# Substitutions in a minibinder directed at a DUF2325 domain-containing protein

The target is a DUF2325 domain-containing protein from Desulfovibrionaceae.

Target sequence: MCVTLIGGMDRLKPEYIAAAKEGGHSLKCISRNERNFMDKIGNPDRVIVFTNKISHEAKRKAMQLARSRNIPIHMVHSCGVSSLRECLRSS

Starting binder sequence: NEEEDAGMSEEDKRMFERAFNRVFDRIYTQQYVEAFDKYGPKAMDAADDKMHKNYPDIKREARKIFKKLRGEGKDDEIDEEFEKKIKKMLGL

Predicted structure:
Amino acid sequence: MCVTLIGGMDRLKPEYIAAAKEGGHSLKCISRNERNFMDKIGNPDRVIVFTNKISHEAKRKAMQLARSRNIPIHMVHSCGVSSLRECLRSS
Amino acid sequence: NEEEDAGMSEEDKRMFERAFNRVFDRIYTQQYVEAFDKYGPKAMDAADDKMHKNYPDIKREARKIFKKLRGEGKDDEIDEEFEKKIKKMLGL
């Protein structure tokens, strides 16, 4: 699957990408500090949002965009690599 | 918390975190989607705040349930009991 991850820790980006690749997924990571992530979400098969330290406005915009494009969205409270694996493991 | 972790191996702690995150994040996503679908984007703020406010208490109660079920050899009941407890504490 092509997956867009919004948020998480920038220092974990290589680990997020490696974990997704292990599951057969292509992962695009968008920093929680990105001001204009709407242009970067694209049209993935799935959107995952690590909600920690993400503004309410950013979460609303991500949800609105994913829902308007009929892209499944998952809101994840933690931001660890294992949380990403678990989210991707579900079908 | 350290006292509540007594009797939990590192493997038990990892198993707890996996099961708790799996169940909590499913409910978390459902609450976001329901708020958005029924009431629009701004309603997500209230749902998020409620879940954030209750998270520490929910996790603490889930840990107690995990220890009990592990001790009784009822690992297959963990996810269902977490879901019931989380929904109850969130008024769902």

All structures and binding effects described here are computed predictions rather than measurements.

## Trial 1: D37->N

The substitution D37->N, in helix 1 of the binder, is predicted to be damaging. D37 forms a salt bridge with target R67, which the neutral asparagine reduces to a hydrogen bond. Binder H52 gains a hydrogen bond to target H77, but the lost charge pairing probably matters more. The starting design remains the parent sequence, the best design so far and the basis of the next trial.

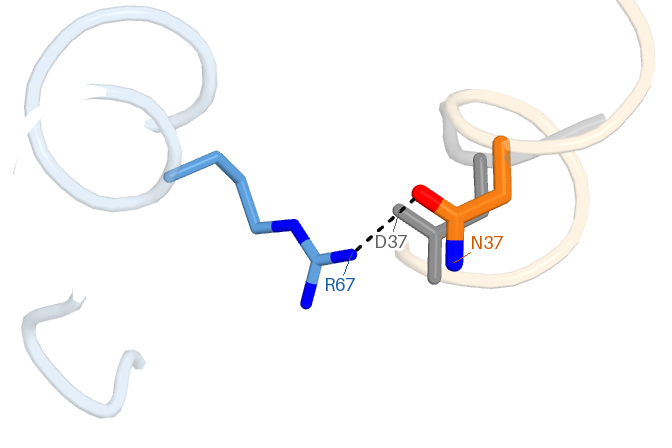
D37->N beside target R67, with the old side chain in gray, the new one in orange and the target in blue. Only one of the repeated predictions is pictured each time, with dashes for its possible hydrogen bonds; the description keeps to bonds found in a majority of the models.

## Trial 2: R22->E

Reversing a charge in helix 1 with R22->E is also predicted to be damaging. Binder R22 lies against target E86 and forms a salt bridge with it, whereas E22 makes no lasting contact with the target. A carboxylate cannot supply the positive partner for E86 and may be repelled by it. R22 stays.

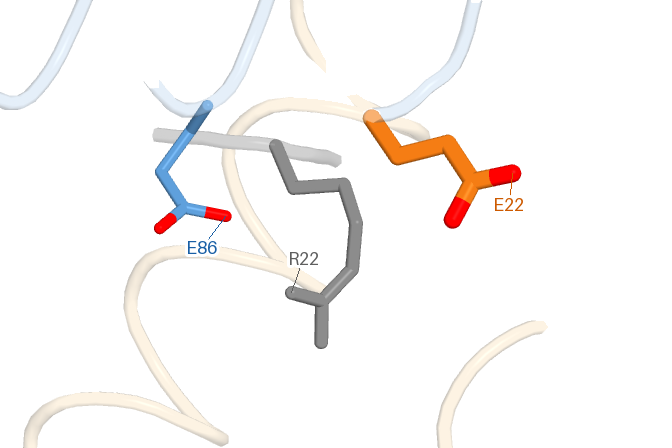
R22->E shown with target E86.

## Trial 3: Y28->L

Y28->L, in helix 1, is predicted to be advantageous. The tyrosine hydrogen-bonds to target T51 and rests against T51, M75, V76 and H77. Leucine gives up T51 but keeps the others, and binder Y32 now reaches T51. A compact aliphatic side chain may fit this largely nonpolar patch well enough to outweigh a lost hydrogen bond. The L28 variant becomes the parent sequence.

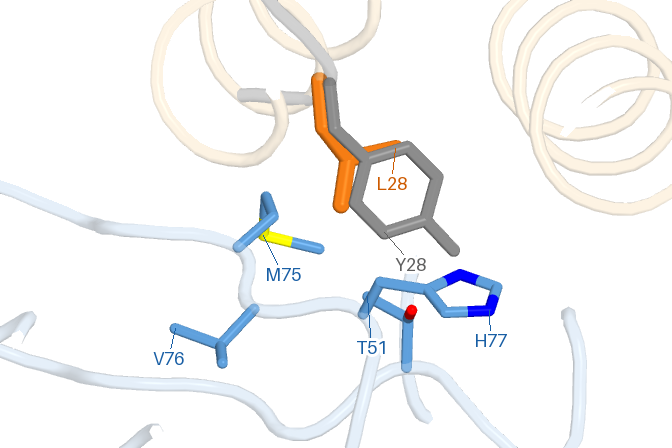
Y28->L among target T51, M75, V76 and H77.

## Trial 4: D25->N

D25->N, in helix 1, is predicted to be tolerated, with essentially no change. Like aspartate, asparagine touches target V76 and hydrogen-bonds to the backbone of target H77. Binder H52 also picks up a hydrogen bond to target T51. Shape and hydrogen bonding appear to count for more than charge at position 25. With no gain, the parent sequence keeps D25.

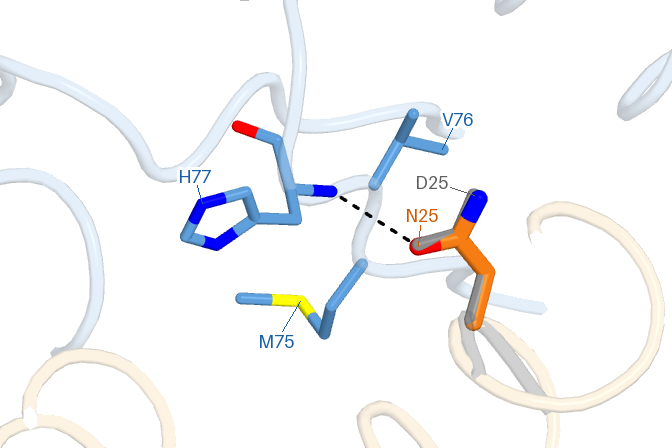
D25->N next to target M75, V76 and H77.

## Trial 5: D75->E

In helix 3 of the binder, D75->E is predicted to be neutral. Neither side chain makes a persistent contact with the target, so adding a methylene group while keeping the charge would be expected to matter little. The substitution is not carried forward.

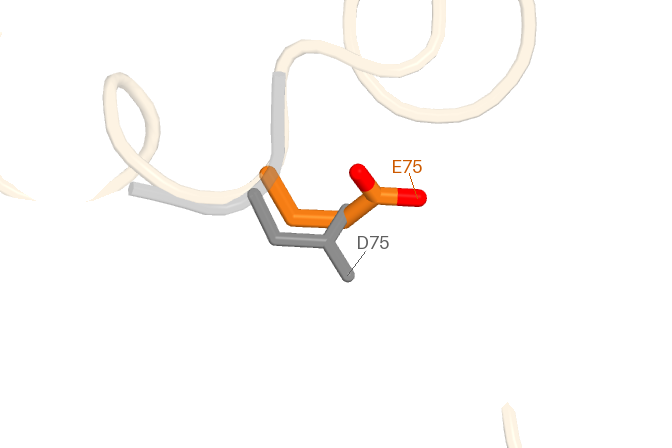
D75->E on the binder, with no target residue near enough to be drawn.

## Trial 6: T29->W

The prediction for T29->W, in helix 1, is that it is damaging. Binder T29 hydrogen-bonds to the backbone of M75, in a target strand. Tryptophan loses that bond, instead spreading over target M63, I73, H74 and M75 and hydrogen-bonding to H74. Binder N21 and D25 gain contacts with target S78, as does binder K42 with target R60, but binder L28 parts from target M75 and V76. The bulky ring seems to add contacts at the expense of more valuable ones, and T29 is retained.

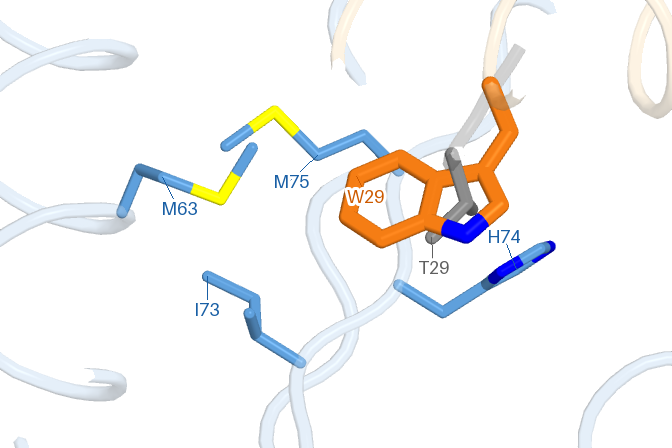
T29->W with target M63, I73, H74 and M75.

## Trial 7: D25->F

Introducing an aromatic ring with D25->F is predicted to be damaging. Phenylalanine lies against target V76, H77 and S83, but its side chain cannot hydrogen-bond to the H77 backbone. The salt bridge from binder R22 to target E86 is lost as well. Extra nonpolar contact apparently does not repay these polar losses, so D25 stays.

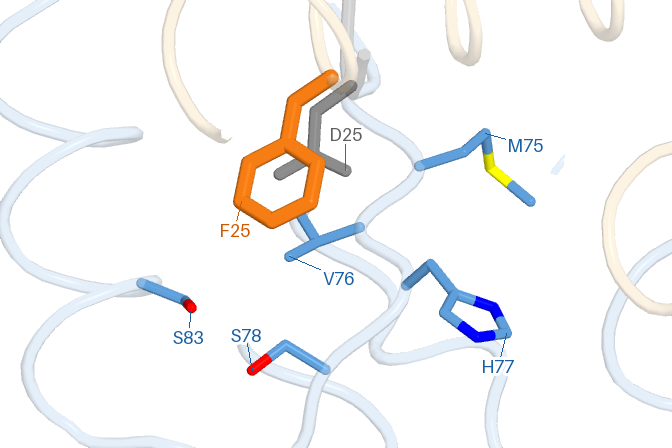
D25->F near target M75, V76, H77, S78 and S83.

## Trial 8: T29->I

T29->I is predicted to be severely damaging. The variant cannot be placed reliably on the target, so its contacts are unknown. Isoleucine is branched like threonine but lacks the hydroxyl group. Together with the tryptophan result, this suggests that the hydrogen bond to the backbone of target M75 helps to position the binder. The parent sequence is unchanged.

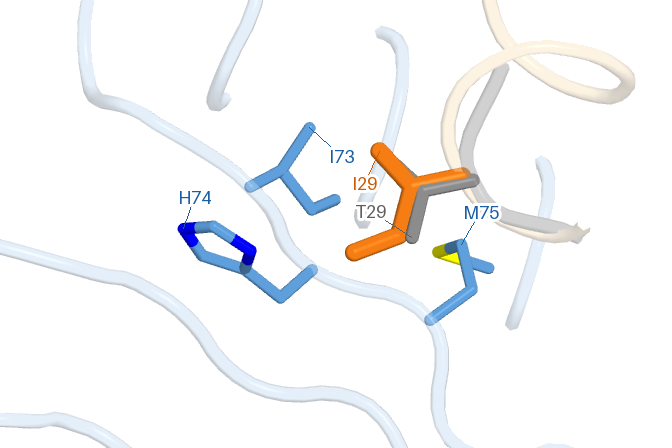
T29->I laid onto the pose of the parent sequence, beside target I73, H74 and M75.

## Trial 9: F36->I

Farther along helix 1, F36->I is predicted to be damaging. The phenylalanine ring spans M63, Q64 and R67 on a target helix, while isoleucine reaches only M63. Binder P41 also shifts from target R60 to Q64, and binder Y32 leaves target T51. A broad ring probably covers this surface better than a short, branched side chain does. F36 is kept.

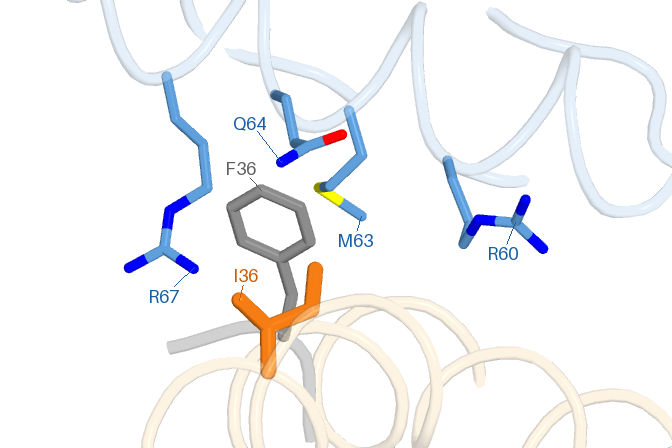
F36->I facing target R60, M63, Q64 and R67.

## Trial 10: Y32->D

The helix 1 substitution Y32->D is predicted to be strongly damaging. In the parent sequence, Y32 rests on target T51 and M75. Aspartate still touches M75 and gains a salt bridge with target K59, but binder L28 loses target V76 and binder D48 loses target H56. The cost of placing a charge against a nonpolar methionine plausibly exceeds the value of the new ion pair. The variant is set aside.

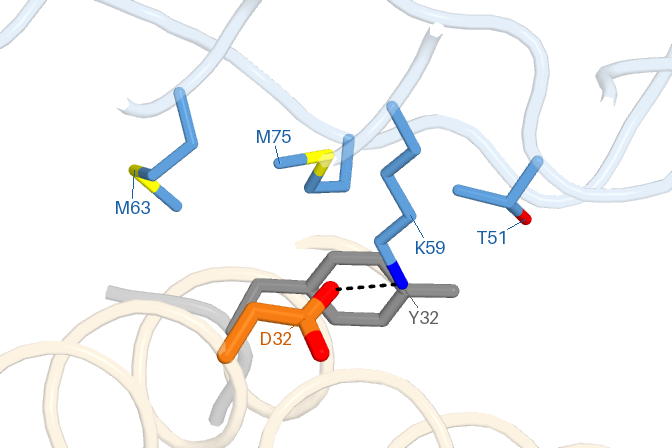
Y32->D amid target T51, K59, M63 and M75.

## Trial 11: D25->V

D25->V is predicted to be highly damaging. Valine preserves the contact with target V76 but loses the hydrogen bond to the backbone of target H77. With no other contact changing, that bond is the likeliest explanation, although valine's modest helix propensity may contribute. D25 remains in place.

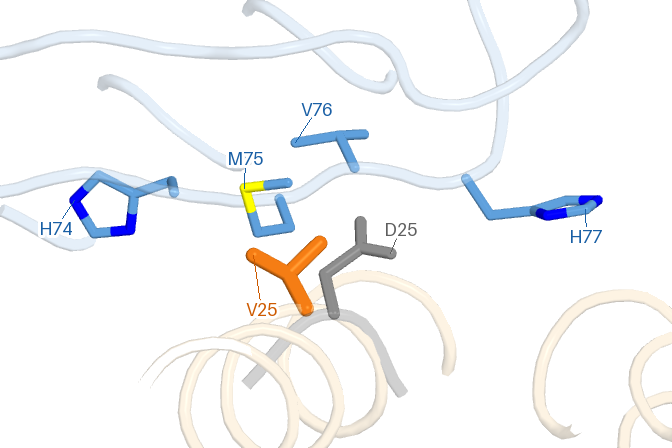
D25->V alongside target H74, M75, V76 and H77.

## Trial 12: Y32->L

Replacing tyrosine with leucine, Y32->L, is predicted to be advantageous. Leucine keeps the contact with target M75 and gives up target T51, while binder D48 loses its hydrogen bond and packing with target H56. These losses do not explain the gain. One possibility is that leucine, which is nonpolar and favors helices, sits more comfortably against the methionine. The parent sequence now carries both L28 and L32.

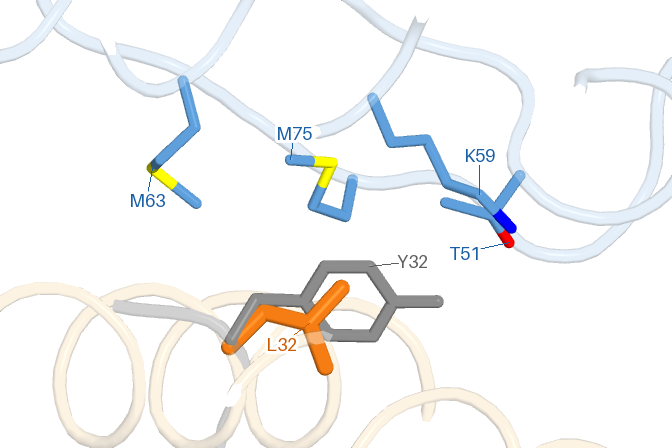
Y32->L shown with target T51, K59, M63 and M75.

## Trial 13: L28->A

Shortening the side chain with L28->A is predicted to be severely damaging. Leucine covers target M75, V76 and H77, whereas alanine only grazes M75. Binder H52 gains packing and a hydrogen bond with target T51, but these presumably cannot make up for the space left unfilled. L28 is retained.

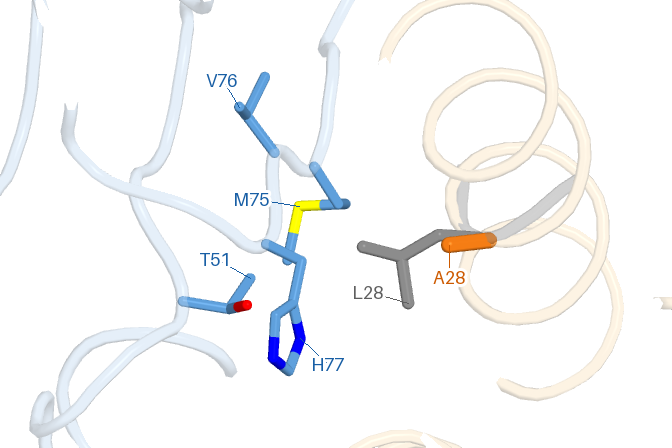
L28->A opposite target T51, M75, V76 and H77.

## Trial 14: D25->N

Made in the parent sequence that now includes L32, D25->N is again predicted to be tolerated, with no appreciable effect. The amide preserves both the contact with target V76 and the hydrogen bond to the backbone of target H77, supporting the inference that the charge is dispensable. D25 is kept.

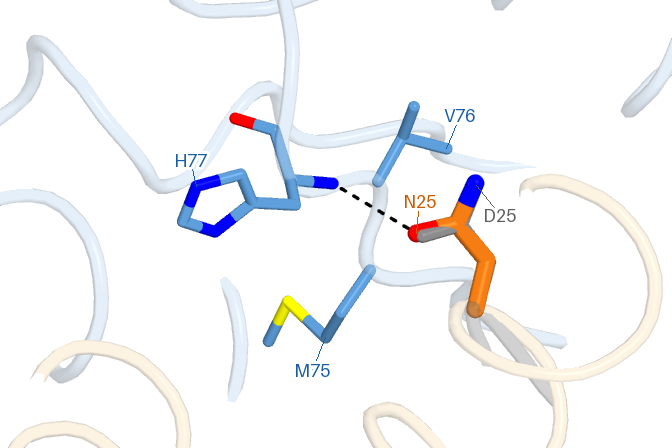
D25->N in the L32 design, near target M75, V76 and H77.

## Trial 15: D25->V

In the same parent sequence, D25->V is predicted to be very damaging. Valine again touches target V76 without bonding to the H77 backbone, and this time binder R22 also loses its packing against target E86. The preference for a hydrogen-bonding side chain thus appears to hold with either tyrosine or leucine at binder position 32. The substitution is dropped.

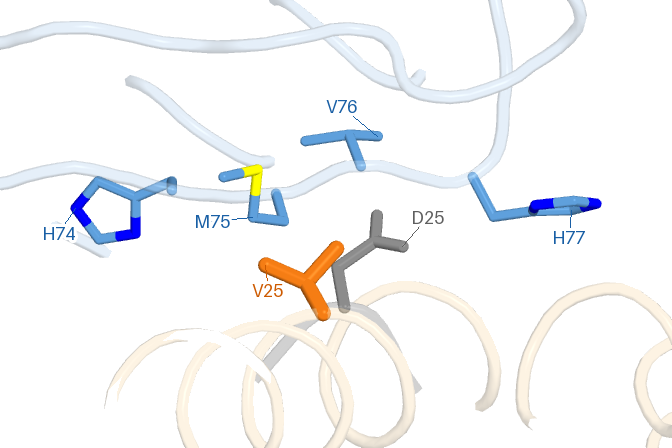
D25->V in the L32 design, beside target H74, M75, V76 and H77.

## Trial 16: D37->E

D37->E is predicted to be tolerated, leaving the design about level with the parent sequence. The longer glutamate maintains the salt bridge with target R67. Set beside the asparagine of trial 1, this suggests that charge matters more than side-chain length at position 37. D37 stays.

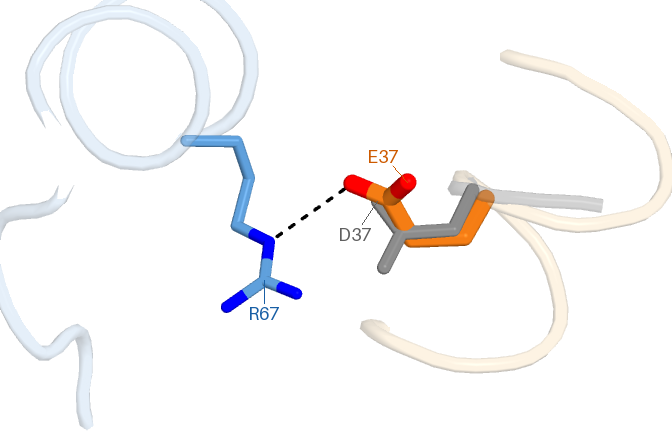
D37->E next to target R67.

## Trial 17: Y55->S

In helix 2, Y55->S is predicted to be neutral. The tyrosine leans on target H77, while serine has no stable target contact. Elsewhere, binder F20 meets H77, binder D25 gains a hydrogen bond to it, and binder H52 bonds to target T51, although binder L28 loses target V76. These adjustments may offset one another, or the ring may simply contribute little. The parent sequence keeps Y55.

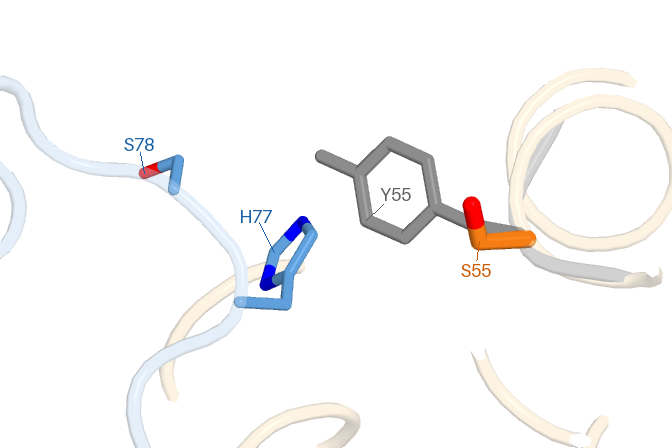
Y55->S near target H77 and S78.

## Trial 18: P41->W

P41->W, in helix 2, is predicted to be strongly damaging. Both side chains lie against target R60, and the losses appear in helix 1: binder R18 no longer forms its salt bridge with target E86, and binder L28 separates from target V76. Exchanging a compact, rigid proline for a large ring may alter how the whole binder sits. P41 is retained.

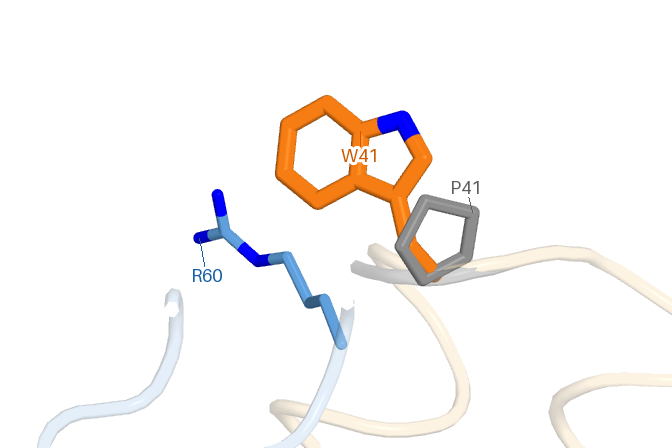
P41->W beside target R60.

## Trial 19: L28->F

L28->F is predicted to be damaging. Phenylalanine keeps the contacts with target M75, V76 and H77 and adds T51, while binder D48 regains its interactions with target H56. The contacts alone therefore do not account for the result. Since tyrosine, phenylalanine and alanine all fare worse than leucine, the site seems to suit a medium-sized aliphatic side chain. L28 stays.

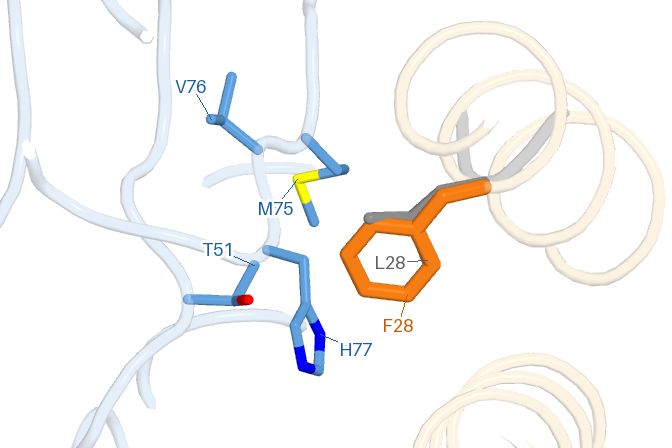
L28->F among target T51, M75, V76 and H77.

## The design with Y28->L and Y32->L

The best design overall is the one from trial 12, which carries Y28->L and Y32->L. Together, these substitutions are predicted to be highly advantageous relative to the start, and the interface is modelled with confidence.

Final binder sequence: NEEEDAGMSEEDKRMFERAFNRVFDRILTQQLVEAFDKYGPKAMDAADDKMHKNYPDIKREARKIFKKLRGEGKDDEIDEEFEKKIKKMLGL

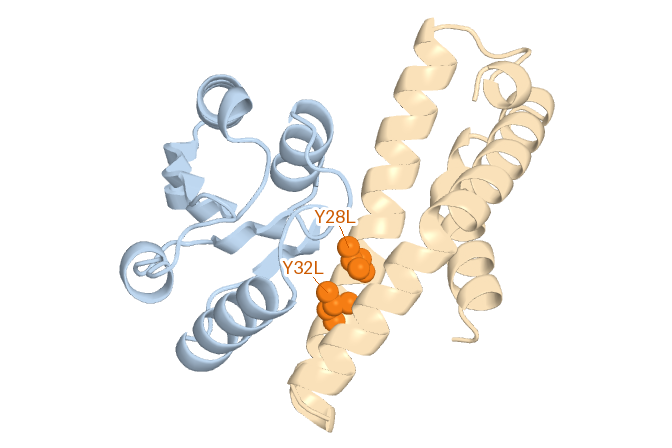
The whole final complex, with the target in pale blue, the binder in pale orange and the substituted side chains L28 and L32 as orange spheres.

## What the predictions favor against this target

Binder helix 1 carries much of the modelled interface, especially along target M75, V76 and H77. Here the predictions favor small polar side chains that hydrogen-bond to the target backbone: aspartate or asparagine at binder position 25 and threonine at 29. Beside them, leucine is the best of the residues tried at both 28 and 32. On the neighboring target helix, the broad ring of binder F36 and the compact binder P41 are preferred to their replacements.

The predictions also favor complementary charges on either side of this core, with arginine at binder position 22 for target E86 and either acidic residue at 37 for target R67. In helix 2, binder M44, D45, D48 and D49 contact the target surface formed by H56, K59, R60 and M63, but no trial tests their importance. Binder positions 55 and 75 tolerate the substitutions tried.

The changes to avoid, on these predictions, are nonpolar replacements at binder positions 25 and 29, a very small or aromatic residue at 28, aspartate at 32, a bulky ring at 41, and loss of the charge pairing at 22 or 37. Added contacts are no guarantee of better predicted binding, which appears to depend more on keeping the hydrogen bonds to the target backbone and fitting nonpolar side chains of suitable size beside them.